# Mutating a minibinder against an archaeal AbiEii/AbiGii family protein

The target is an archaeal nucleotidyl transferase of the AbiEii/AbiGii toxin family.

Target sequence: MLTEEEIRRIARRKNLYVGLTEKDYVLEWLLKEIYESEIKDSLIFKGGTAIKKVYFPETWRFSHDMDFTALCPDSEDINNQLQEVFDDVERKSAIKIEFKSFHETSGSIIANVQFLGPLNAKNRIRLDISLDEPVITEPVSKVMDSQYPDIGSYEAHAYSLEEILVEKIRSILQRGKSRDYYDVWVLLKVKTFDLEEIRELLIRKCQFKGIEFDSELIFNENKLNAAKGFWEVGLKDLVKELPDFDLVIDGLRRELRGL

Starting binder sequence: MRSAKEIREEIESFTSNAEYDDLDDLDFVADSLGDSNLFEYDVAVIGKGDNYLILRSGGYKVILRLLPSGKIKVEAYEVPFVNQ

In silico complex, binder last:
């Protein structure tokens, strides 16, 4: 594994807290070993960290959770295979990794992946595995080139950007989270999407979950007020130049017109 | 809409199968609750001590207290919805 000094130098270069840099380092070790393991074809990488690592590594906000959809949703098998991944990471890097907790809830696994890395203090990565999600679009296979010299290049299997966008909008329909509003706004700026395709995918994702699609709920007053209240405290450490919340919402109203 | 009792019981179900060591473990639980479908809104930490967090989300207040046993004591309350 990298030394504490190497992690601190990288953190200074990126103007990032050292603990978050260590999380990012261990996260990339986990990604590498997942996609070199027997579970590689059953975990589809998604969420904000997939956007960061697979699509926009230079410009996306910091993201440190690991989110997947499991194509083979057997939680005991997933647990066992991920423990093999942890053993492989330790063998190759000396990073000690274990499940602090592993909890199956309604259609998801939520795990606390505790590790002891270069900083010689316990640290944690949240792992979220959806067991009951469809993967409607063809997954993207991408070779990533790690910024960490001892990791190198590795392959990952991820959601398309369209499917990530759609699941974030569905999340807004279910919950008014500041980060999802921000992420949708950025995605709509960095890529042109076919809104008719996005609407069709969103309807299918909502139907699968038994959720009634109503695009007016994106801009529900209570959701917006709650997201505005959390905007700065929730995002200030993830986003270098956090835009004004009202500017973001105005942009979303324009870009999602007709959705 | 879920009652405070239902919120408490779901959080207890989430936390009951592990032991927790410190405030960083409480912060992890709070982050996980914020990403779950249990709450319609962001989960904000509005209070923190050596062994507890006080959380707010919409019309709910939650207290997570780390016990010497390594278990988490969960309290949940319905409170007026306030824009914060």
């Amino acid at each position: 594994m990298l030394t504490e000094e190497e992690i601190r130098r990288i953190a200074r270069r990126k103007n990032l807290y050292v603990g978050l840099t260590e999380k990012d380092y261990v996260l990339e070790w986990l990604l590498k070993e997942i996609y070199e393991s027997e579970i590689k074809d059953s975990l589809i990488f998604k969420g904000g960290t997939a956007i960061k690592k697979v699509y926009f590594p230079e410009t996306w906000r910091f993201s440190h959770d690991m989110d997947f959809t499991a194509l083979c949703p057997d939680s005991e098998d997933i647990n066992n295979q991920l423990q093999e991944v942890f053993d492989d990471v330790e063998r190759k890097s000396a990073i000690k990794i274990e499940f602090k907790s592993f909890h199956e809830t309604s259609g998801s696994i939520i795990a606390n992946v505790q590790f002891l890395g270069p900083l010689n203090a316990k640290n944690r990565i949240r792992l979220d595995i959806s067991l009951d999600e469809p993967v409607i679009t063809e997954p993207v296979s991408k070779v990533m080139d790690s910024q960490y010299p001892d990791i190198g290049s590795y392959e990952a299997h991820a959601y398309s950007l369209e499917e990530i966008l759609v699941e974030k909008i569905r999340s807004i329909l279910q919950r008014g989270k500041s980060r999802d509003y921000y992420d949708v706004w950025v995605l709509l700026k960095v890529k042109t999407f076919d809104l008719e395709e996005i609407r069709e995918l969103l309807i299918r994702k909502c139907q699968f979950k038994g959720i009634e699609f109503d695009s007016e709920l994106i801009f529900n007053e209570n959701k917006l007020n709650a997201a505005k209240g959390f905007w700065e405290v929730g995002l200030k450490d993830l986003v270098k130049e956090l835009p004004d919340f009202d500017l973001v919402i105005d942009g979303l109203r324009r870009e999602l017109r007709g959705l | 809409m879920r009652s405070a009792k239902e919120i408490r019981e779901e959080i207890e179900s989430f936390t009951s199968n592990a032991e927790y060591d410190d405030l960083d473990d409480l912060d992890f639980v709070a982050d996980s609750l914020g990403d779950s479908n249990l709450f319609e809104y962001d989960v904000a930490v509005i209070g923190k001590g050596d062994n507890y967090l006080i959380l707010r989300s919409g019309g709910y207040k939650v207290i997570l207290r780390l016990l010497p046993s390594g278990k988490i004591k969960v309290e949940a309350y319905e409170v007026p919805f306030v824009n914060q």

Every structure and binding effect described here is computed, not measured.

## Trial 1: Glu19Ile

The binder's loop residue Glu19 makes a backbone hydrogen bond to target Lys100. Would Glu19Ile be a gain or a loss for binding?

Prediction: A gain. This variant becomes the reference, the design that further mutations build on.

Ile19 keeps the backbone bond and adds no contact. Elsewhere, binder Phe28 trades target Arg124 for His103 and Ile110, and binder Asp31 settles against target Arg126. The benefit may be indirect, through better seating of the Phe28 ring.

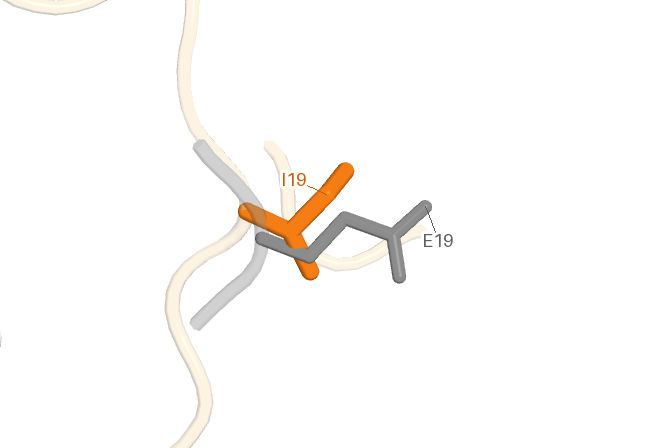
Glu19Ile, with the old side chain gray and the new one orange; target residues, blue in close-ups, are too distant to be drawn here. Throughout, dashed lines are the polar contacts of just the one model drawn; the discussion ignores those that don't recur across predictions.

## Trial 2: Asp21Glu

Binder Asp21, in the same loop, forms a salt bridge with target Lys100. Is the Asp21Glu variant predicted to bind more strongly?

Prediction: No, it appears comparable. The reference stays.

Glu21 keeps the salt bridge, while binder Ile19 and Asp31 lose their contacts. A flexible lysine can probably accommodate either length of acid.

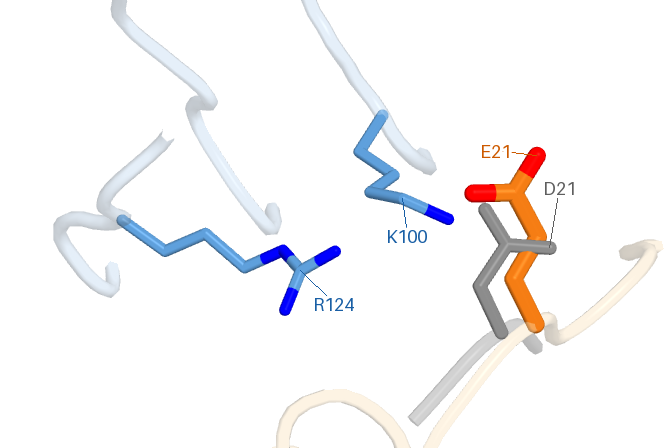
Asp21Glu with target Lys100 and Arg124.

## Trial 3: Phe14Met, Asp22Ser, Asp25Glu and Phe81Met

In the binder's first helix, Phe14 rests against target His103 and Ile110, with a backbone hydrogen bond to His103. Binder Asp25, in the second helix, pairs with target Lys100 and Arg124 and hydrogen bonds to Asn112. In the binder's loops, Asp22 pairs with target Arg124, while Phe81 has no lasting contact. Does changing all four gain or lose affinity?

Prediction: It loses a great deal of affinity. The mutations are dropped.

The binder adopts a different pose, with Met14 against target Phe230 and Val233 and the other three making no stable contact. Losing an aromatic ring and disturbing the acids may undo the original fit, but no single mutation can be blamed.

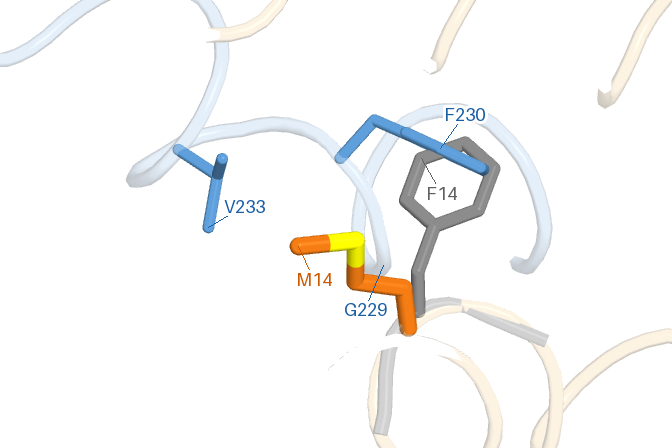
Phe14Met with target Gly229, Phe230 and Val233, the reference binder overlaid on the variant's pose.

## Trial 4: Asn17Ser, Asp21Glu, Asp27Glu and Ser32His

Binder Asn17 (first helix) and Asp27 (second helix) have no lasting target contacts, and Asp21 pairs with target Lys100. Binder Ser32, also in the second helix, only grazes target Ile110 and Arg126. Is this set of mutations a gain, a loss or neutral?

Prediction: Gain. All four join Ile19 in the new reference.

Ser17 hydrogen bonds to target His103, and the larger His32 lies against target Ile110. Glu21 keeps its salt bridge, Glu27 stays free, and binder Ile19 and Asp31 lose their contacts. Since Asp21Glu alone is neutral, the new contacts of Ser17 and His32 are plausible explanations, though neither is tested separately.

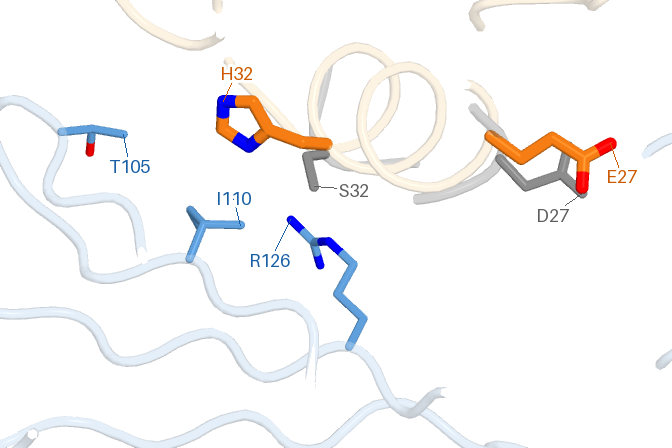
Ser32His and Asp27Glu with target Thr105, Ile110 and Arg126.

## Trial 5: Arg8Lys

Arg8, in the binder's first helix, has no consistent target contact. Is Arg8Lys harmful or helpful?

Prediction: Neither, apparently. The reference keeps Arg8.

Lys8 finds no partner either, as expected of a swap that preserves charge outside the interface.

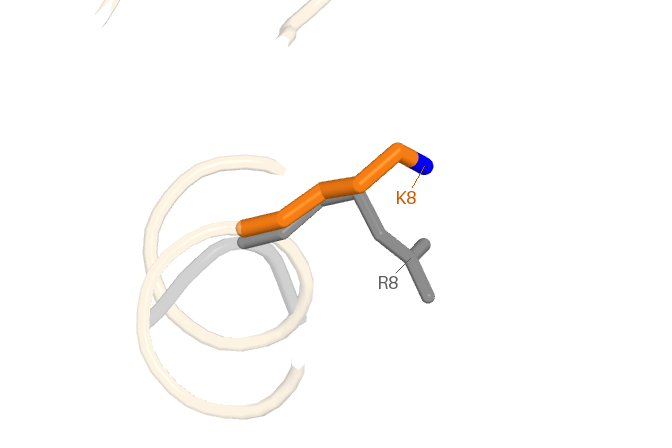
Arg8Lys, with no target residue near enough to draw.

## Trial 6: Asn37Glu

The binder's loop residue Asn37 leans on target Gln174. Can we make Asn37Glu without losing binding?

Prediction: Yes, binding should hold steady. With no gain, the mutation is not kept.

Glu37 hydrogen bonds to Gln174. Binder Phe28 and Asp31 gain contacts with target Arg124 and Arg126 respectively, while binder Asp35 loses its salt bridge to target Lys177. These changes may cancel out.

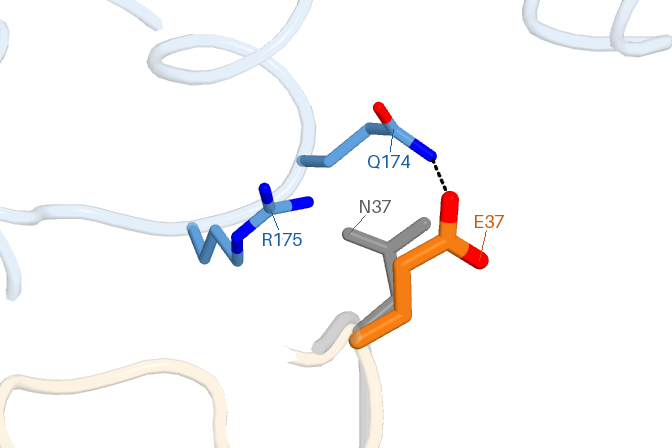
Asn37Glu with target Gln174 and Arg175.

## Trial 7: Phe14Asn, Tyr20Asn, Gly34Trp and Asp35Gln

Binder Phe14 covers target His103, Thr105 and Ile110, and the binder's loop residue Tyr20 also meets His103. In the second helix, Gly34 skims target Arg175 and Lys177. Its neighbor Asp35 forms salt bridges with target Arg126, Lys177 and Arg179, despite sitting near the target's negative Asp65. Would these four mutations be a gain or a loss?

Prediction: A large loss. The reference stands.

The variant cannot be placed reliably on the target, so there are no new contacts to interpret. Removing two rings, neutralizing a well-paired acid or crowding the glycine site could each contribute.

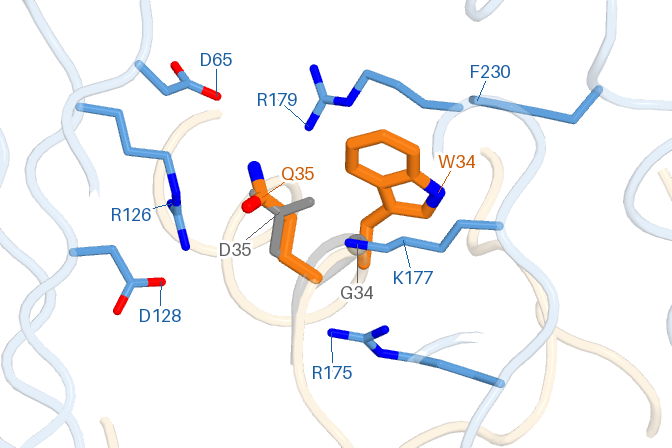
Asp35Gln and Gly34Trp with target residues including Asp65, Arg126, Arg175, Lys177 and Arg179.

## Trial 8: Asp25Gln

In the reference, binder Asp25 forms a salt bridge with target Lys100 and a hydrogen bond with Asn112. Is the Asp25Gln variant predicted to bind more strongly?

Prediction: No, it appears to bind far more weakly. Asp25 stays.

No trustworthy pose emerges, and here one mutation is responsible. Glutamine can hydrogen bond but is longer and uncharged, which suggests that this site needs a short acid beside the lysine.

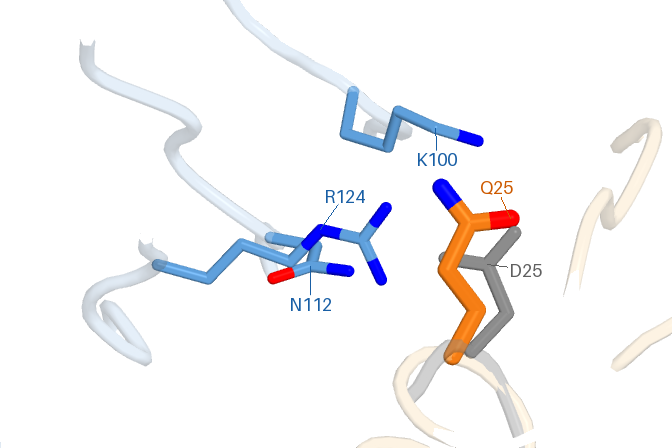
Asp25Gln with target Lys100, Asn112 and Arg124, the variant overlaid on the reference pose.

## Trial 9: Phe14Ile, His32Asp, Gly34Gln and Glu40Pro

Binder Phe14 lies across target His103, Thr105 and Ile110, and binder His32 also touches Ile110. Binder Gly34 brushes target Arg175 and Lys177, while Glu40, in a binder loop, bonds backbone to backbone with target Gly176. Does this variant gain or lose affinity?

Prediction: It loses affinity by a wide margin. Nothing is carried forward.

Asp32 still touches Ile110 and adds bonds to target Asn112 and Arg126. Gln34 makes a backbone hydrogen bond to target Lys177, and Pro40 preserves the Gly176 bond. However, Ile14 loses Ile110 and the backbone bond to His103, and binder Ser17 and Phe28 also lose His103. The new polar contacts may not repay the poorer fit there, although the four effects cannot be separated.

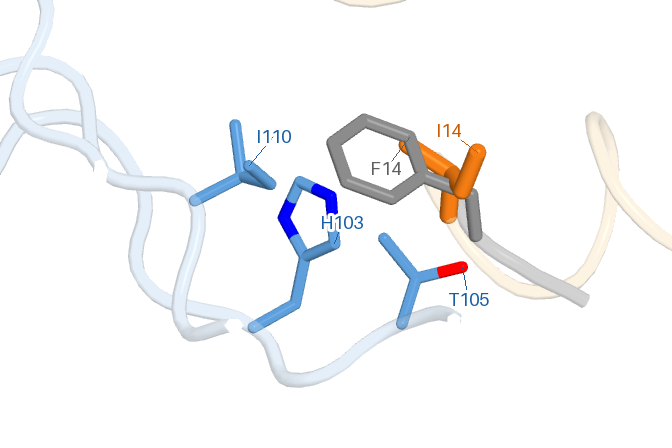
Phe14Ile with target His103, Thr105 and Ile110.

## Trial 10: Phe14Leu, Glu21Asp, Gly59Pro and Asn83Asp

Binder Phe14 occupies the target's His103 patch. In the binder's loops, Glu21 pairs with target Lys100, Gly59 has no lasting contact, and Asn83 touches target Asn225 and bonds to the backbone of Ala226. Should this variant be labelled gain, loss or neutral?

Prediction: Loss, and a large one. The reference is unchanged.

The binder has no dependable placement, so contacts cannot explain the result. Glu21Asp reverses a previously neutral swap, making it an unlikely cause. Leucine may be a poor substitute for the flat ring, proline may strain its loop, or the added charge of Asp83 may be unwelcome.

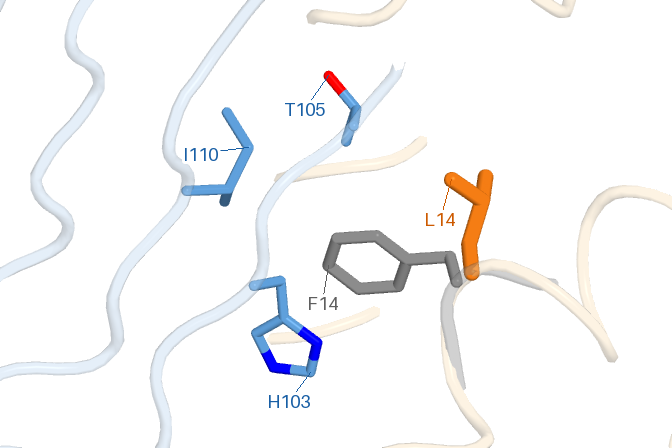
Phe14Leu with target His103, Thr105 and Ile110, the variant overlaid on the reference pose.

## Trial 11: Asp25Arg

This mutation reverses the charge of binder Asp25, the partner of target Lys100 and Asn112. Is Asp25Arg harmful or helpful?

Prediction: Very harmful, apparently. Asp25 is retained.

The binder shifts to another pose, where Arg25 only brushes target Ala226. A long, positive side chain is probably repelled by target Lys100 and Arg124. As with glutamine, the result points to a need for a compact acid.

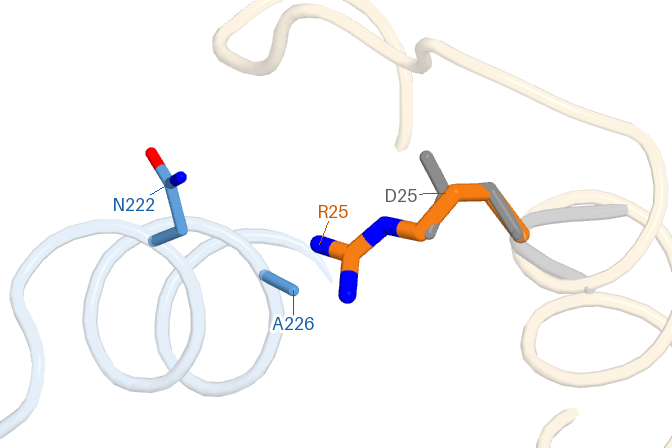
Asp25Arg with target Asn222 and Ala226, the reference binder overlaid on the variant's pose.

## Trial 12: Asp31Glu

Asp31, in the binder's second helix, makes only glancing contact with target Arg126. Can we lengthen it to glutamate without losing binding?

Prediction: Yes, binding should stay about level. The reference keeps Asp31.

Glu31 forms a salt bridge with target Arg124, but binder Asp25 loses target Asn112 and binder Phe28 loses target Ile110. The new pairing seems only to offset those losses.

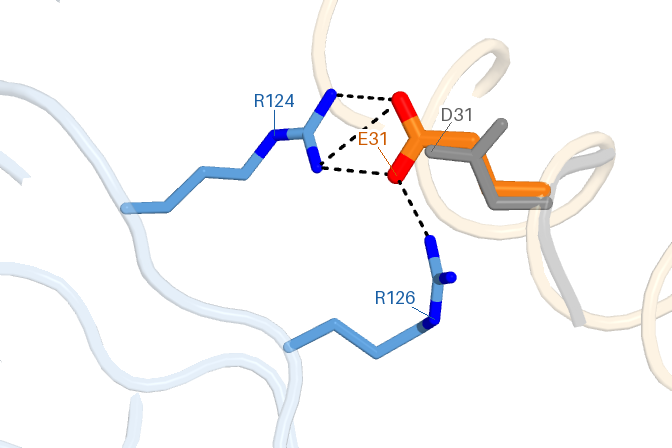
Asp31Glu with target Arg124 and Arg126.

## Trial 13: Asp42Gln

The binder's loop residue Asp42 nestles against target Lys177 and Phe230 and hydrogen bonds to the side chain and backbone of Ser178. Would Asp42Gln be a gain or a loss?

Prediction: Neither one. The mutation is not adopted.

Gln42 keeps Lys177 and the Ser178 bonds, gives up Phe230, and bonds to the target backbone at Arg175 and Ala226. Binder Asp35 loses its salt bridge to target Arg179. At position 42, hydrogen bonding appears to matter more than charge.

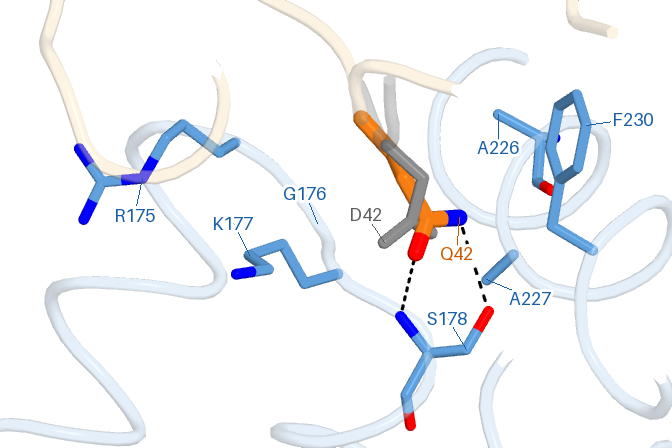
Asp42Gln with target residues including Arg175, Lys177, Ser178, Ala226 and Phe230.

## Trial 14: Asp35Glu

Binder Asp35 pairs with target Arg126, Lys177 and Arg179 and makes a backbone hydrogen bond to Arg175. Is the Asp35Glu variant predicted to bind more strongly?

Prediction: No, it appears comparable. Asp35 remains.

Glu35 keeps the backbone bond and still touches Arg126, but its salt bridging is reduced to Arg179. Binder Asp25 also loses its bond to target Asn112. A negative charge near this basic cluster may count for more than any particular pairing.

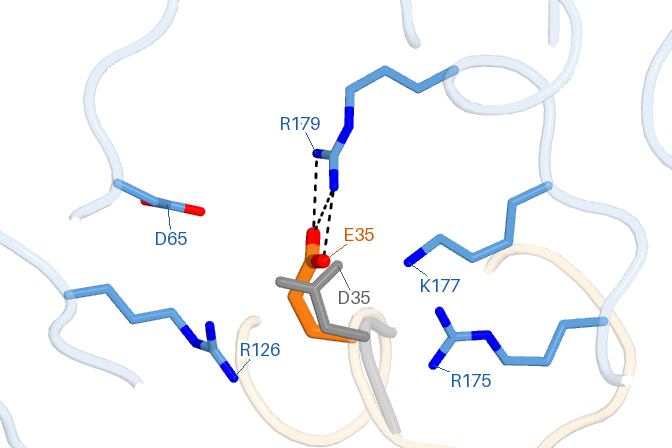
Asp35Glu with target Asp65, Arg126, Arg175, Lys177 and Arg179.

## What this target wants from a binder

The best design comes from trial 4 and carries Asn17Ser, Glu19Ile, Asp21Glu, Asp27Glu and Ser32His. It is predicted to bind far better than the start, with a confidently modelled interface.

Final binder sequence: MRSAKEIREEIESFTSSAIYEDLDDLEFVADHLGDSNLFEYDVAVIGKGDNYLILRSGGYKVILRLLPSGKIKVEAYEVPFVNQ

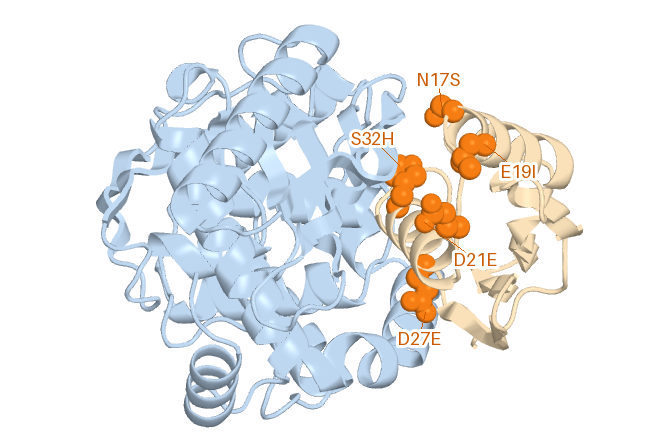
The final complex, with the target pale blue, the binder pale orange and side chains that differ from the start as orange spheres.

The predictions most clearly favor aspartate at binder position 25, facing target Lys100. Either acid serves at binder positions 21 and 35, and either aspartate or glutamine at 42 can hydrogen bond to target Ser178.

They also favor covering target His103 and Ile110 with the binder's Phe14, Tyr20, Phe28 and His32 rings, supported by Ser17 and, apparently indirectly, Ile19. Every variant lacking Phe14 fares far worse, although each carries other mutations too. Binder Tyr41 and Ala44 rest on the target's helical stretch from Asn222 to Phe230, but their importance is untested.

The predictions argue against a neutral or positive replacement for Asp25, and against giving up aromatic packing for extra polar contacts.